# Design review of a nanobody against SP-beta YorD

The starting design was a 119-residue nanobody (VHH) modelled against the YorD domain-containing protein of bacteriophage SP-beta, which it met mainly through CDR2. All structures here were predicted, and the binding outcomes were computed from them rather than measured.

Target sequence: MNKALAIKQLYPNAELGKDYSVRDDGEGQFIDKWSLDDPMPSDEALAAAWQEYLKLNNEKPMSQVDTQLLLIGEQLAQEKIARQQSDRMNAMLGQQIAEMKIEILQLKGGVTDES

Starting nanobody: QWQLVESGGGLVQAGGSLRLSCTASGFTFSDNIMGWYRQTAGNEREWVAFIYLIGITDYADSVKGRFTISRDNAKNTVYLQMNSLKPEDTAVYYCATRDLYRSPGNYYWGQGTPVTVSS

Predicted complex (target, then binder):
């Protein structure tokens, strides 16, 4: 089980590293940071969320390349959302990665964000 | 404007059952985690149950196995089925949700529905 992904299933808008974090000191994963005002999810809820994640990902055939692209896309989307959702700018690579992703995959339409 | 309206509270004997309802308006119900809290006089509100966006549920230990939270997204309504009620369950029950989009995470509450469990 990946507890960080399980939490993301329950809280799609929560940010790993800011709202929560998960650590493994060699005896299994545990939540070492929980900054949300909500109660921390129980182990039962996390297990159910992990099974739901597995169902969604086992129903779509994916190659190794597709899996890598999905992970990169999720990271880019998270960075873009974090910038839009927070008034505090995180001058991160997300915008540059999003532009490069668009250029690599499609070439056009998104080359100027200021237009 | 975000609004939550609870109903279904009342007086019931220990061992009995009640079903609470909470109808929501002013926001996209299906995009929000819904929860139930309860409060007795002079105490802080106590979490009772959550239902997450994907339909997974979680419960406080004191109610696990006796209470069931559910939602009907078509009716913008969340329910709390309370079985095997005990006098300790006597409280004002509040429906709650959180604006997951805002940074500080403001909770929105209903007016509360009182539940009394007599011995």
């Amino acid at each position: 089980m990946n507890k960080a992904l399980a939490i993301k299933q329950l809280y799609p808008n929560a940010e790993l590293g800011k709202d929560y974090s998960v650590r493994d000191d060699g005896e299994g994963q545990f939540i070492d940071k929980w900054s949300l005002d909500d109660p921390m999810p129980s182990d039962e809820a996390l297990a159910a969320a992990w099974q739901e994640y597995l169902k969604l990902n086992n129903e779509k055939p994916m190659s190794q390349v597709d899996t890598q692209l999905l992970l990169i896309g999720e990271q880019l989307a998270q960075e873009k959302i974090a910038r839009q959702q927070s008034d505090r700018m995180n001058a991160m690579l997300g915008q540059q990665i999003a532009e490069m992703k668009i250029e690599i995959l499609q070439l056009k339409g998104g080359v100027t964000d200021e237009s | 404007q975000w609004q939550l309206v609870e109903s279904g509270g009342g007086l019931v004997q220990a061992g009995g059952s009640l079903r609470l309802s909470c109808t929501a308006s002013g926001f996209t119900f299906s995009d929000n985690i819904m929860g139930w809290y309860r409060q007795t006089a002079g105490n802080e509100r106590e979490w009772v149950a959550f239902i997450y966006l994907i339909g997974i549920t979680d419960y406080a230990d004191s109610v696990k196995g006796r209470f069931t939270i559910s939602r009907d997204n078509a009716k913008n309504t969340v329910y709390l089925q309370m079985n095997s009620l005990k006098p300790e369950d006597t409280a004002v029950y509040y429906c709650a949700t959180r604006d997951l989009y805002r940074s500080p995470g403001n909770y929105y509450w209903g007016q509360g529905t009182p539940v009394t469990v007599s011995s």

Numbering is sequential along each chain and follows no antibody scheme.

The nanobody's Ile33, Tyr52 and Leu53 covered target Leu10 to Pro12, while its Ile54 and Ile56 lay along the target helix carrying Ala45 to Glu52. Nearby, binder Asp58 hydrogen-bonded to target Ser42, and binder Lys64 paired with Glu44. The target loop at Asp38 and Pro39 met the nanobody's Trp47, Phe50, Arg98 and Tyr107.

Every mutation was in the nanobody, and each mutant was compared with its parent, the best design up to that point.

## 1. Ile54Thr + Asp58Leu + Tyr107Phe

Ile54 rested on target Glu52, Asp58 bonded to Ser42, and Tyr107 bonded to Asp38. Predicted binding was greatly reduced, and the mutant was dropped. No reliable pose emerged. Leucine and phenylalanine cannot make the original side-chain hydrogen bonds, a plausible cause, though the mutations were not separated.

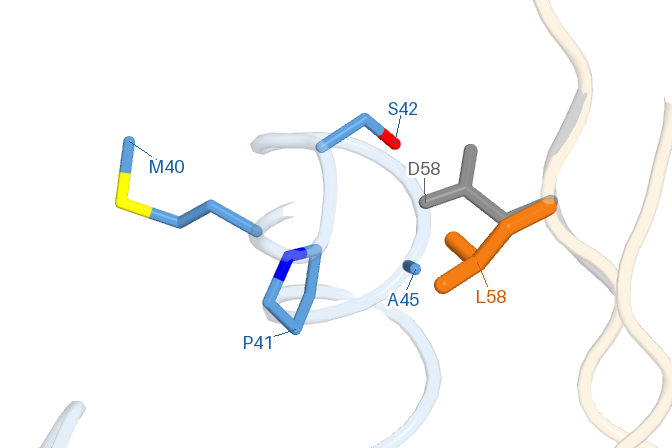
Asp58Leu is overlaid on the parent's pose near target Met40, Pro41, Ser42 and Ala45, with the old side chain gray, the new one orange and target residues blue. Dashes in these pictures mark polar contacts in a single prediction; the description keeps to bonds found in a majority of the models.

## 2. Ile54Leu + Thr57Ile + Asp58Gly

In CDR2, Ile54 touched target Glu52, Thr57 grazed Ala45, and Asp58 held Ser42. This mutant ranked far worse and could not be placed with confidence. Removing the aspartate side chain may have cost an anchor, although the other mutations could have contributed.

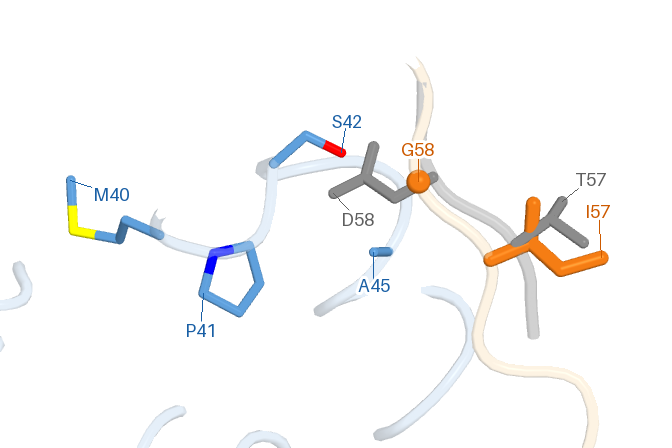
Asp58Gly and Thr57Ile are overlaid on the parent's pose beside target Ser42 and Ala45.

## 3. Arg102Ser

Arg102 in CDR3 had no consistent contact with the target. Predicted binding was essentially unchanged, so the parent stayed. Serine found no partner either, suggesting that the position mattered little in this design.

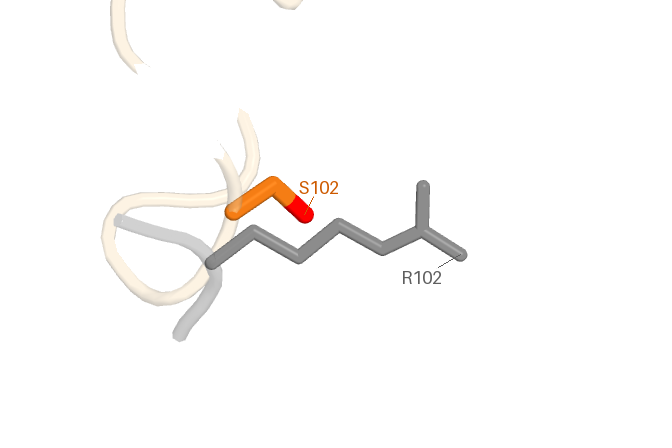
Arg102Ser is shown with no target residue near enough to draw.

## 4. Tyr52Gly

Tyr52 in CDR2 lay against target Leu10 and Tyr11. Replacing it was computed to be highly unfavorable, and no dependable pose remained. The ring probably supplied important nonpolar packing, and glycine may also have loosened the loop.

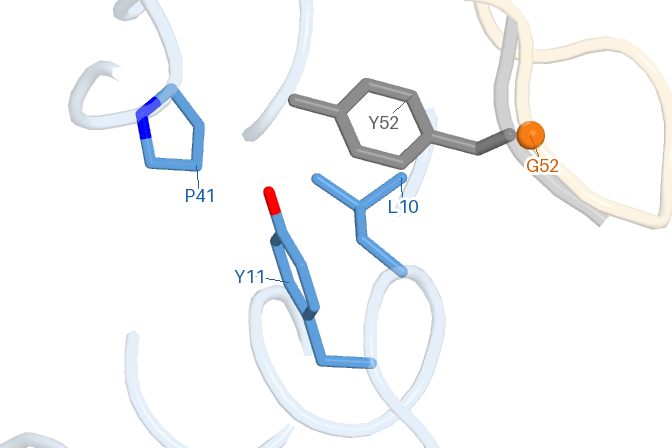
Tyr52Gly is overlaid on the parent's pose with target Leu10, Tyr11 and Pro41.

## 5. Leu53Ile + Asp58Ser + Ser103Gln

Leu53 sat on target Pro12 and Asp58 bonded to Ser42, while Ser103 in CDR3 had no stable partner. The combination was expected to hurt affinity severely. Its placement was too uncertain to interpret, but losing Asp58 was again a reasonable suspect.

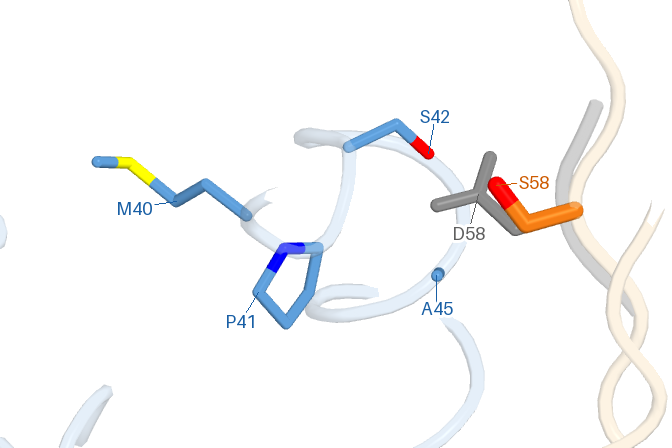
Asp58Ser appears beside target Met40, Pro41, Ser42 and Ala45.

## 6. Thr57Ala + Leu100Val

Thr57 only brushed target Ala45, as Leu100 in CDR3 did Asn13. The mutant ranked about level with the parent and was not kept. Both light contacts disappeared. Binder Ser103 gained a backbone hydrogen bond to target Asp19, perhaps offset by binder Arg102 approaching the like charge of target Lys18.

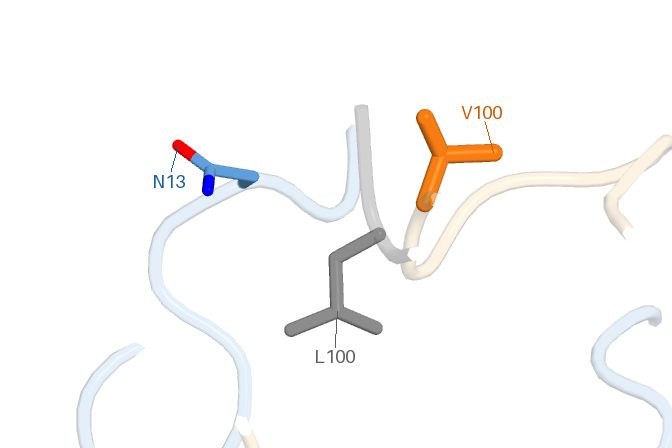
Leu100Val is shown near target Asn13.

## 7. Asn32His

Asn32 in CDR1 made no lasting target contact. Predicted binding improved, and this mutant became the parent. Histidine made no steady contact either, but binder Ser103 gained a backbone hydrogen bond to target Asp19, and binder Tyr107 settled against Asp37. The effect may have been indirect, through the positioning of CDR3.

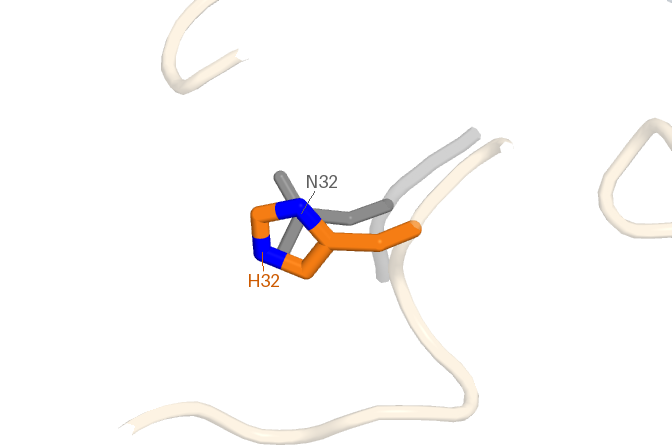
Asn32His is shown without target residues, none being close enough to draw.

## 8. Leu100Val + Ser103Arg

Leu100 skimmed target Asn13, and the backbone of Ser103 bonded to Asp19. Together the mutations ranked worse. Arg103 formed a salt bridge with target Asp19, and Val100 lightly touched Leu10, Pro12 and Asn13. These contacts did not explain the decline, though exposed salt bridges often gain little over contact with water.

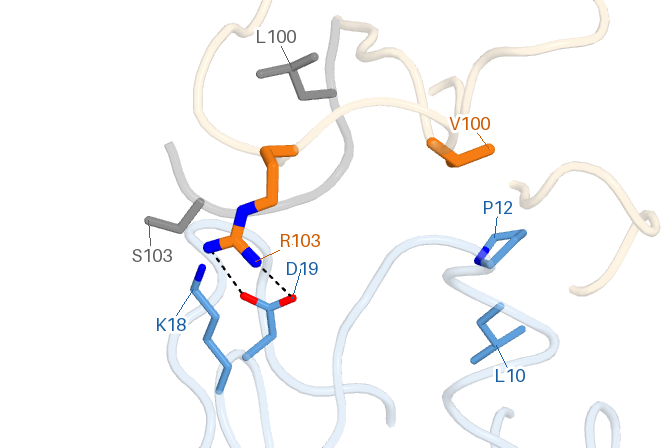
Ser103Arg and Leu100Val are shown with target Leu10, Pro12, Lys18 and Asp19, the parent overlaid on the mutant's pose.

## 9. Asp58His

Asp58 bonded to the backbone and side chain of target Ser42 and packed against Ala45. Histidine sharply reduced predicted binding and left no trustworthy pose. This single mutation showed the position's sensitivity, probably because a bulky, mostly neutral ring could not replace a compact carboxylate.

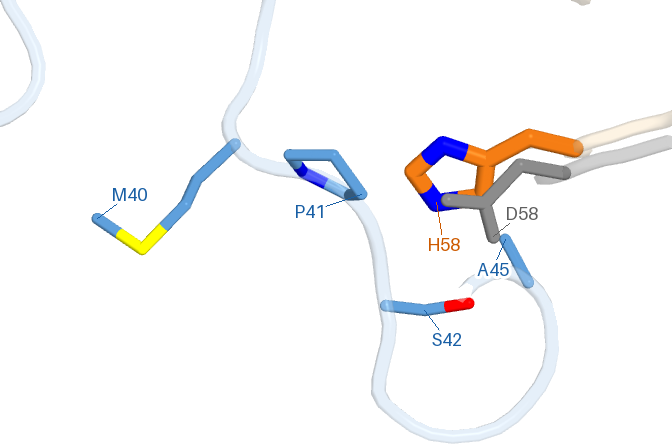
Asp58His is drawn with target Met40, Pro41, Ser42 and Ala45.

## 10. Ile33Pro + Arg102Ser

Ile33 in CDR1 leaned on target Tyr11, while Arg102 now grazed Asn13 to Glu15, Asp19 and Leu36. The pair was computed to be strongly unfavorable, with no convincing placement. Since Arg102Ser had been neutral in an earlier parent, proline was the likelier cause, perhaps by distorting the backbone.

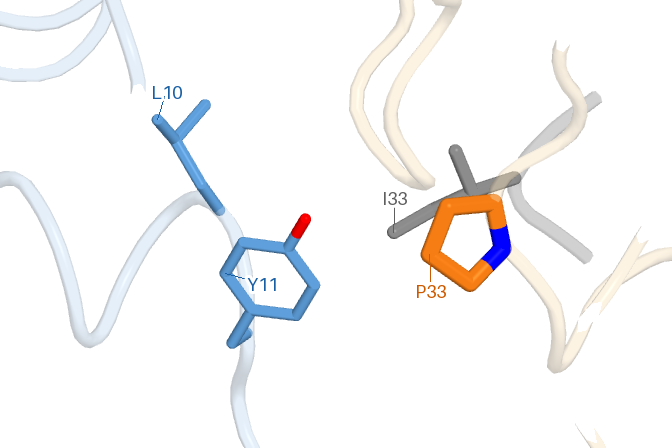
Ile33Pro appears next to target Leu10 and Tyr11.

## 11. Ile33Asn + Leu100Pro + Asn106Asp

Ile33 contacted target Tyr11, Leu100 just reached Asn13, and Asn106 in CDR3 had no regular partner. This set was expected to enhance affinity and was carried forward.

Asn33 hydrogen-bonded to the backbone of target Leu10, Pro100 still grazed Asn13, and Asp106 remained unengaged. Binder Leu53 gained packing on target Leu10 and Pro12, and binder Ile54 shifted from Glu52 to Gln9. The nanobody lost Ser103's bond to Asp19 and Asp58's packing on Ser42. The new hydrogen bond or a stiffer CDR3 may have helped, but no mutation was tested alone.

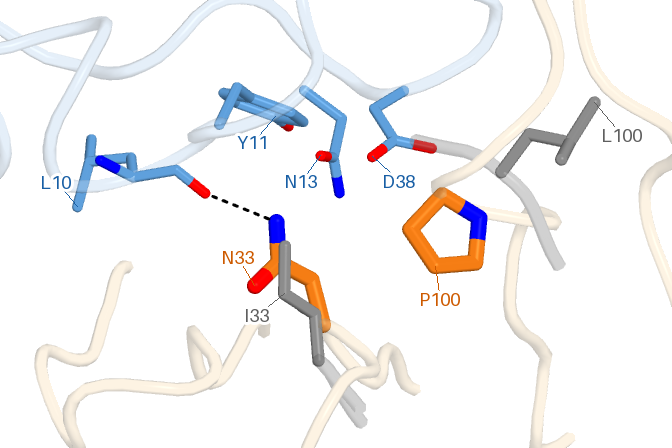
Ile33Asn and Leu100Pro are shown with target Leu10, Tyr11, Asn13 and Asp38.

## 12. Tyr52Val + Ile54Tyr + Pro104Arg

Tyr52 covered target Leu10 and Tyr11, Ile54 met Gln9 and Leu10, and Pro104 in CDR3 brushed Asp37. The mutant ranked far below its parent. Tyr54 bonded to the target backbone at Gln9 and Leu10, and Arg104 engaged Lys18 and Asp19. However, Val52 scarcely reached Leu10, and the nanobody lost Asn33's hydrogen bond and Leu53's packing. The added polar contacts apparently could not compensate for disrupting this patch.

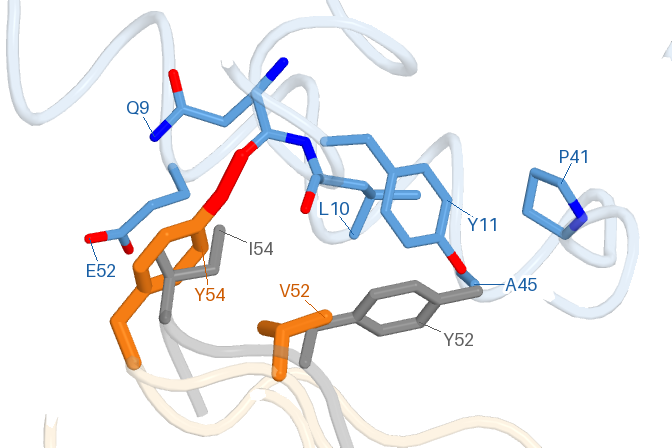
Ile54Tyr and Tyr52Val appear among target Gln9, Leu10, Tyr11, Pro41, Ala45 and Glu52.

## 13. Leu53Tyr + Tyr107Lys

Leu53 lay on target Leu10 and Pro12, while Tyr107 in CDR3 touched Asp37 and bonded to Asp38. The pair was computed to be favorable and gave the next parent.

Tyr53 kept the packing and added a hydrogen bond to the backbone of target Gln9. Lys107 formed a salt bridge with Asp38 and bonded to the backbone of Asp37. Binder Pro100 gained a backbone hydrogen bond to target Asn13, while binder Arg98 lost packing on Asp38. A positive charge plausibly suited the acidic loop, and tyrosine offered both nonpolar surface and a hydroxyl, so either mutation could have driven the gain.

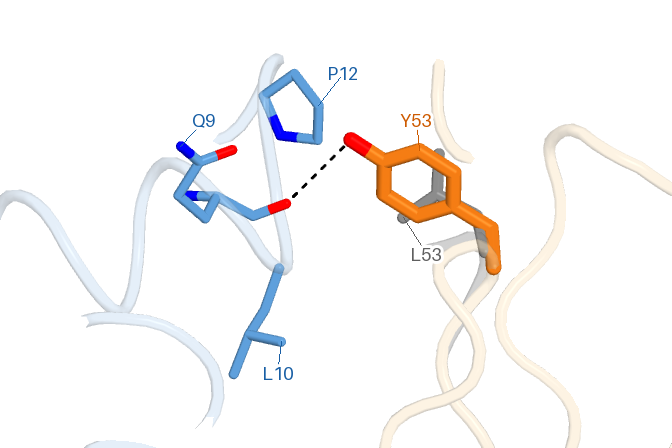
Leu53Tyr is drawn against target Gln9, Leu10 and Pro12.

## 14. Asp58His + Lys107Thr

Asp58 held target Ser42, and Lys107 engaged Asp37 and Asp38. A large reduction in predicted binding followed. His58 only grazed target Pro39 and Met40, and Thr107 had no steady contact, suggesting that both polar anchors had been lost.

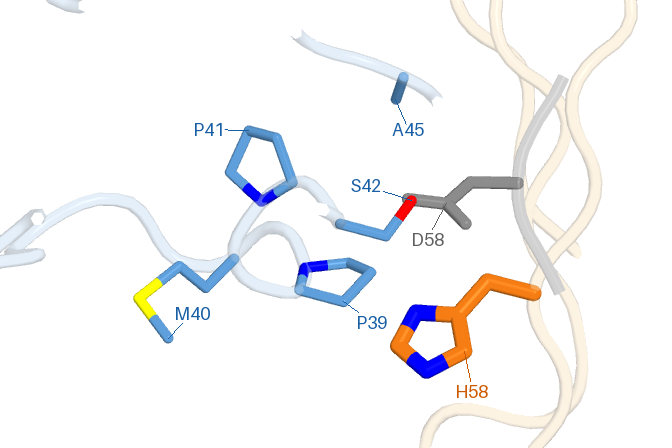
Asp58His is shown near target Pro39 to Ser42 and Ala45.

## 15. Tyr52Leu + Ile56Thr + Ser103Asp

Tyr52 rested on target Leu10 and Tyr11, and Ile56 on Ala45, Ala48 and Ala49, while Ser103 now bonded to Lys18 and Asp19. These mutations were expected to reduce affinity greatly, and no reliable pose was found. Possible causes included the missing ring, a polar threonine facing alanines, and a negative charge near target Asp19.

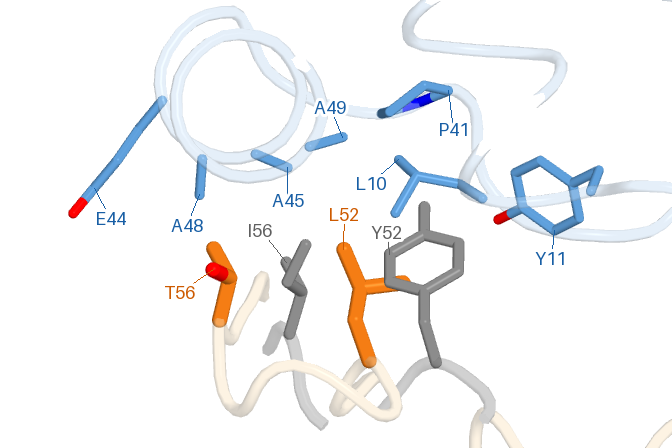
Ile56Thr and Tyr52Leu appear with target Leu10, Tyr11, Ala45, Ala48 and Ala49.

## 16. Tyr52Trp

The parent's Tyr52 packed against target Leu10 and Tyr11. Tryptophan left predicted binding about the same, and tyrosine was retained. Trp52 kept that packing, reached target Pro41 and Ala45, and hydrogen-bonded to Tyr11, but binder Asn33 lost its bond to Leu10. Taken with the glycine, valine and leucine mutants, this suggested a preference for a large aromatic ring.

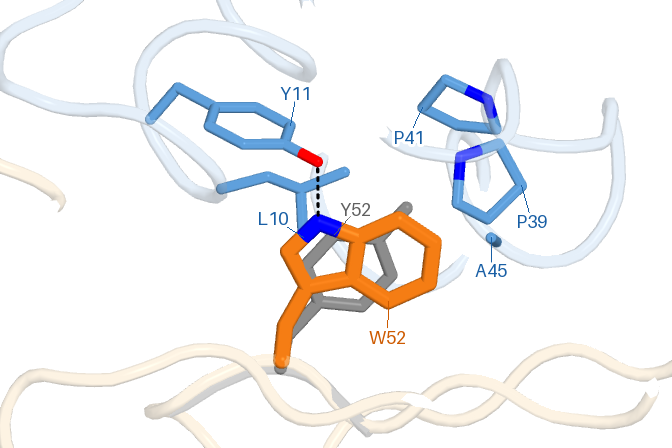
Tyr52Trp is shown among target Leu10, Tyr11, Pro39, Pro41 and Ala45.

## 17. Asp58Ser + Tyr101Phe

Asp58 bonded to target Ser42 and touched Ala45, while Tyr101 in CDR3 lay against Asn13. The mutant ranked worse. Ser58 kept a bond to the Ser42 side chain but not its backbone, and Phe101 made only glancing contact with Asn13. Either loss could have been responsible.

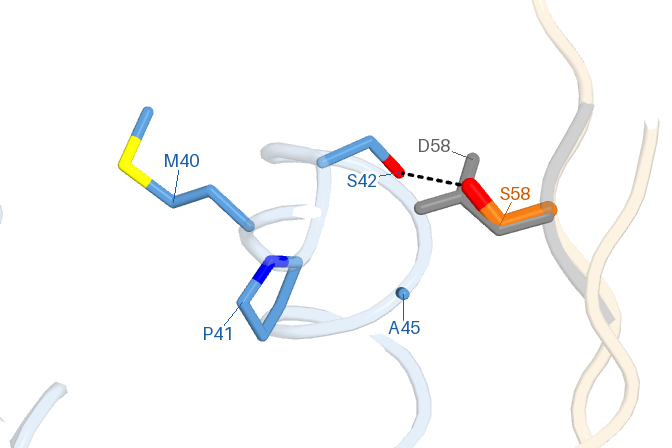
Asp58Ser is drawn beside target Met40, Pro41, Ser42 and Ala45.

## 18. Asp58Gln

Asp58 engaged both the backbone and side chain of target Ser42. Glutamine was expected to hurt binding, even though it preserved those bonds and added one to the Met40 backbone. Binder Tyr52 and Tyr53 gained some contacts, but the nanobody lost Tyr53's packing on Pro12, Ile56's packing on Ala49 and Pro100's bond to Asn13. The longer side chain may have shifted the interface. Aspartate's charge may also have suited the start of the adjacent target helix, where acidic groups are generally favored.

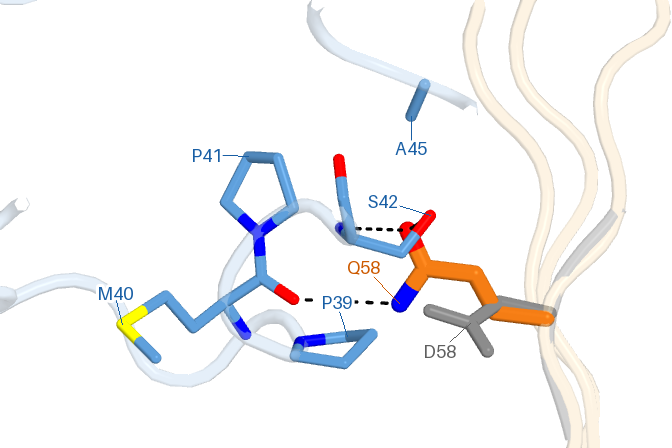
Asp58Gln is shown with target Pro39 to Ser42 and Ala45, the parent overlaid on the mutant's pose.

## 19. Asp58His + Lys107Tyr

Asp58 bonded to target Ser42, and Lys107 paired with Asp38. The combination was computed to be very unfavorable. His58 packed on target Pro41 and Ser42 but bonded only to the serine's backbone. Tyr107 recovered its earlier contacts in place of the salt bridge, and binder Ser103 gained packing on target Glu15. Given mutant 9, histidine probably accounted for much of the loss.

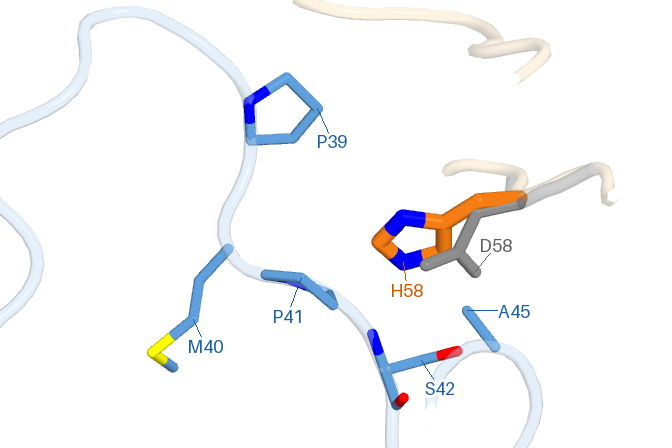
Asp58His appears alongside target Pro39, Met40, Pro41, Ser42 and Ala45.

## The final design and what the target wants

Mutant 13 was the best design overall. It carried Asn32His + Ile33Asn + Leu53Tyr + Leu100Pro + Asn106Asp + Tyr107Lys, ranked far better than the start, and had a confidently predicted interface.

Final nanobody: QWQLVESGGGLVQAGGSLRLSCTASGFTFSDHNMGWYRQTAGNEREWVAFIYYIGITDYADSVKGRFTISRDNAKNTVYLQMNSLKPEDTAVYYCATRDPYRSPGDKYWGQGTPVTVSS

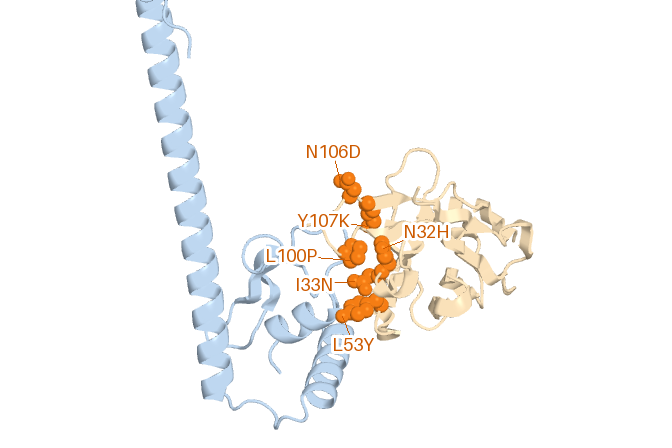
The final complex is shown with the target pale blue, the nanobody pale orange and the side chains that differ from the start as orange spheres.

The predictions most clearly favored a large aromatic residue at binder position 52, over target Leu10 and Tyr11, and aspartate at 58, against target Ser42. Tyrosine and tryptophan served about equally at 52, whereas every mutant that replaced Asp58 ranked worse.

On evidence from combined mutations, they also favored a small hydrogen-bonding residue at 33, tyrosine at 53 beside target Gln9 to Pro12, a nonpolar side chain at 56 against the helix's alanines, and lysine at 107 facing target Asp37 and Asp38. Binder Trp47, Phe50 and Arg98 also contacted that acidic loop but were never varied. His32 appeared to help indirectly, and the separate contributions of Pro100 and Asp106 remained unknown.

The predictions argued against small or aliphatic residues at 52, histidine or even glutamine at 58, and probably proline at 33. New CDR3 salt bridges to target Asp19 appeared only in mutants that ranked worse, so preserving the central packing and the Ser42 anchor looked more valuable than adding charged contacts at the edge.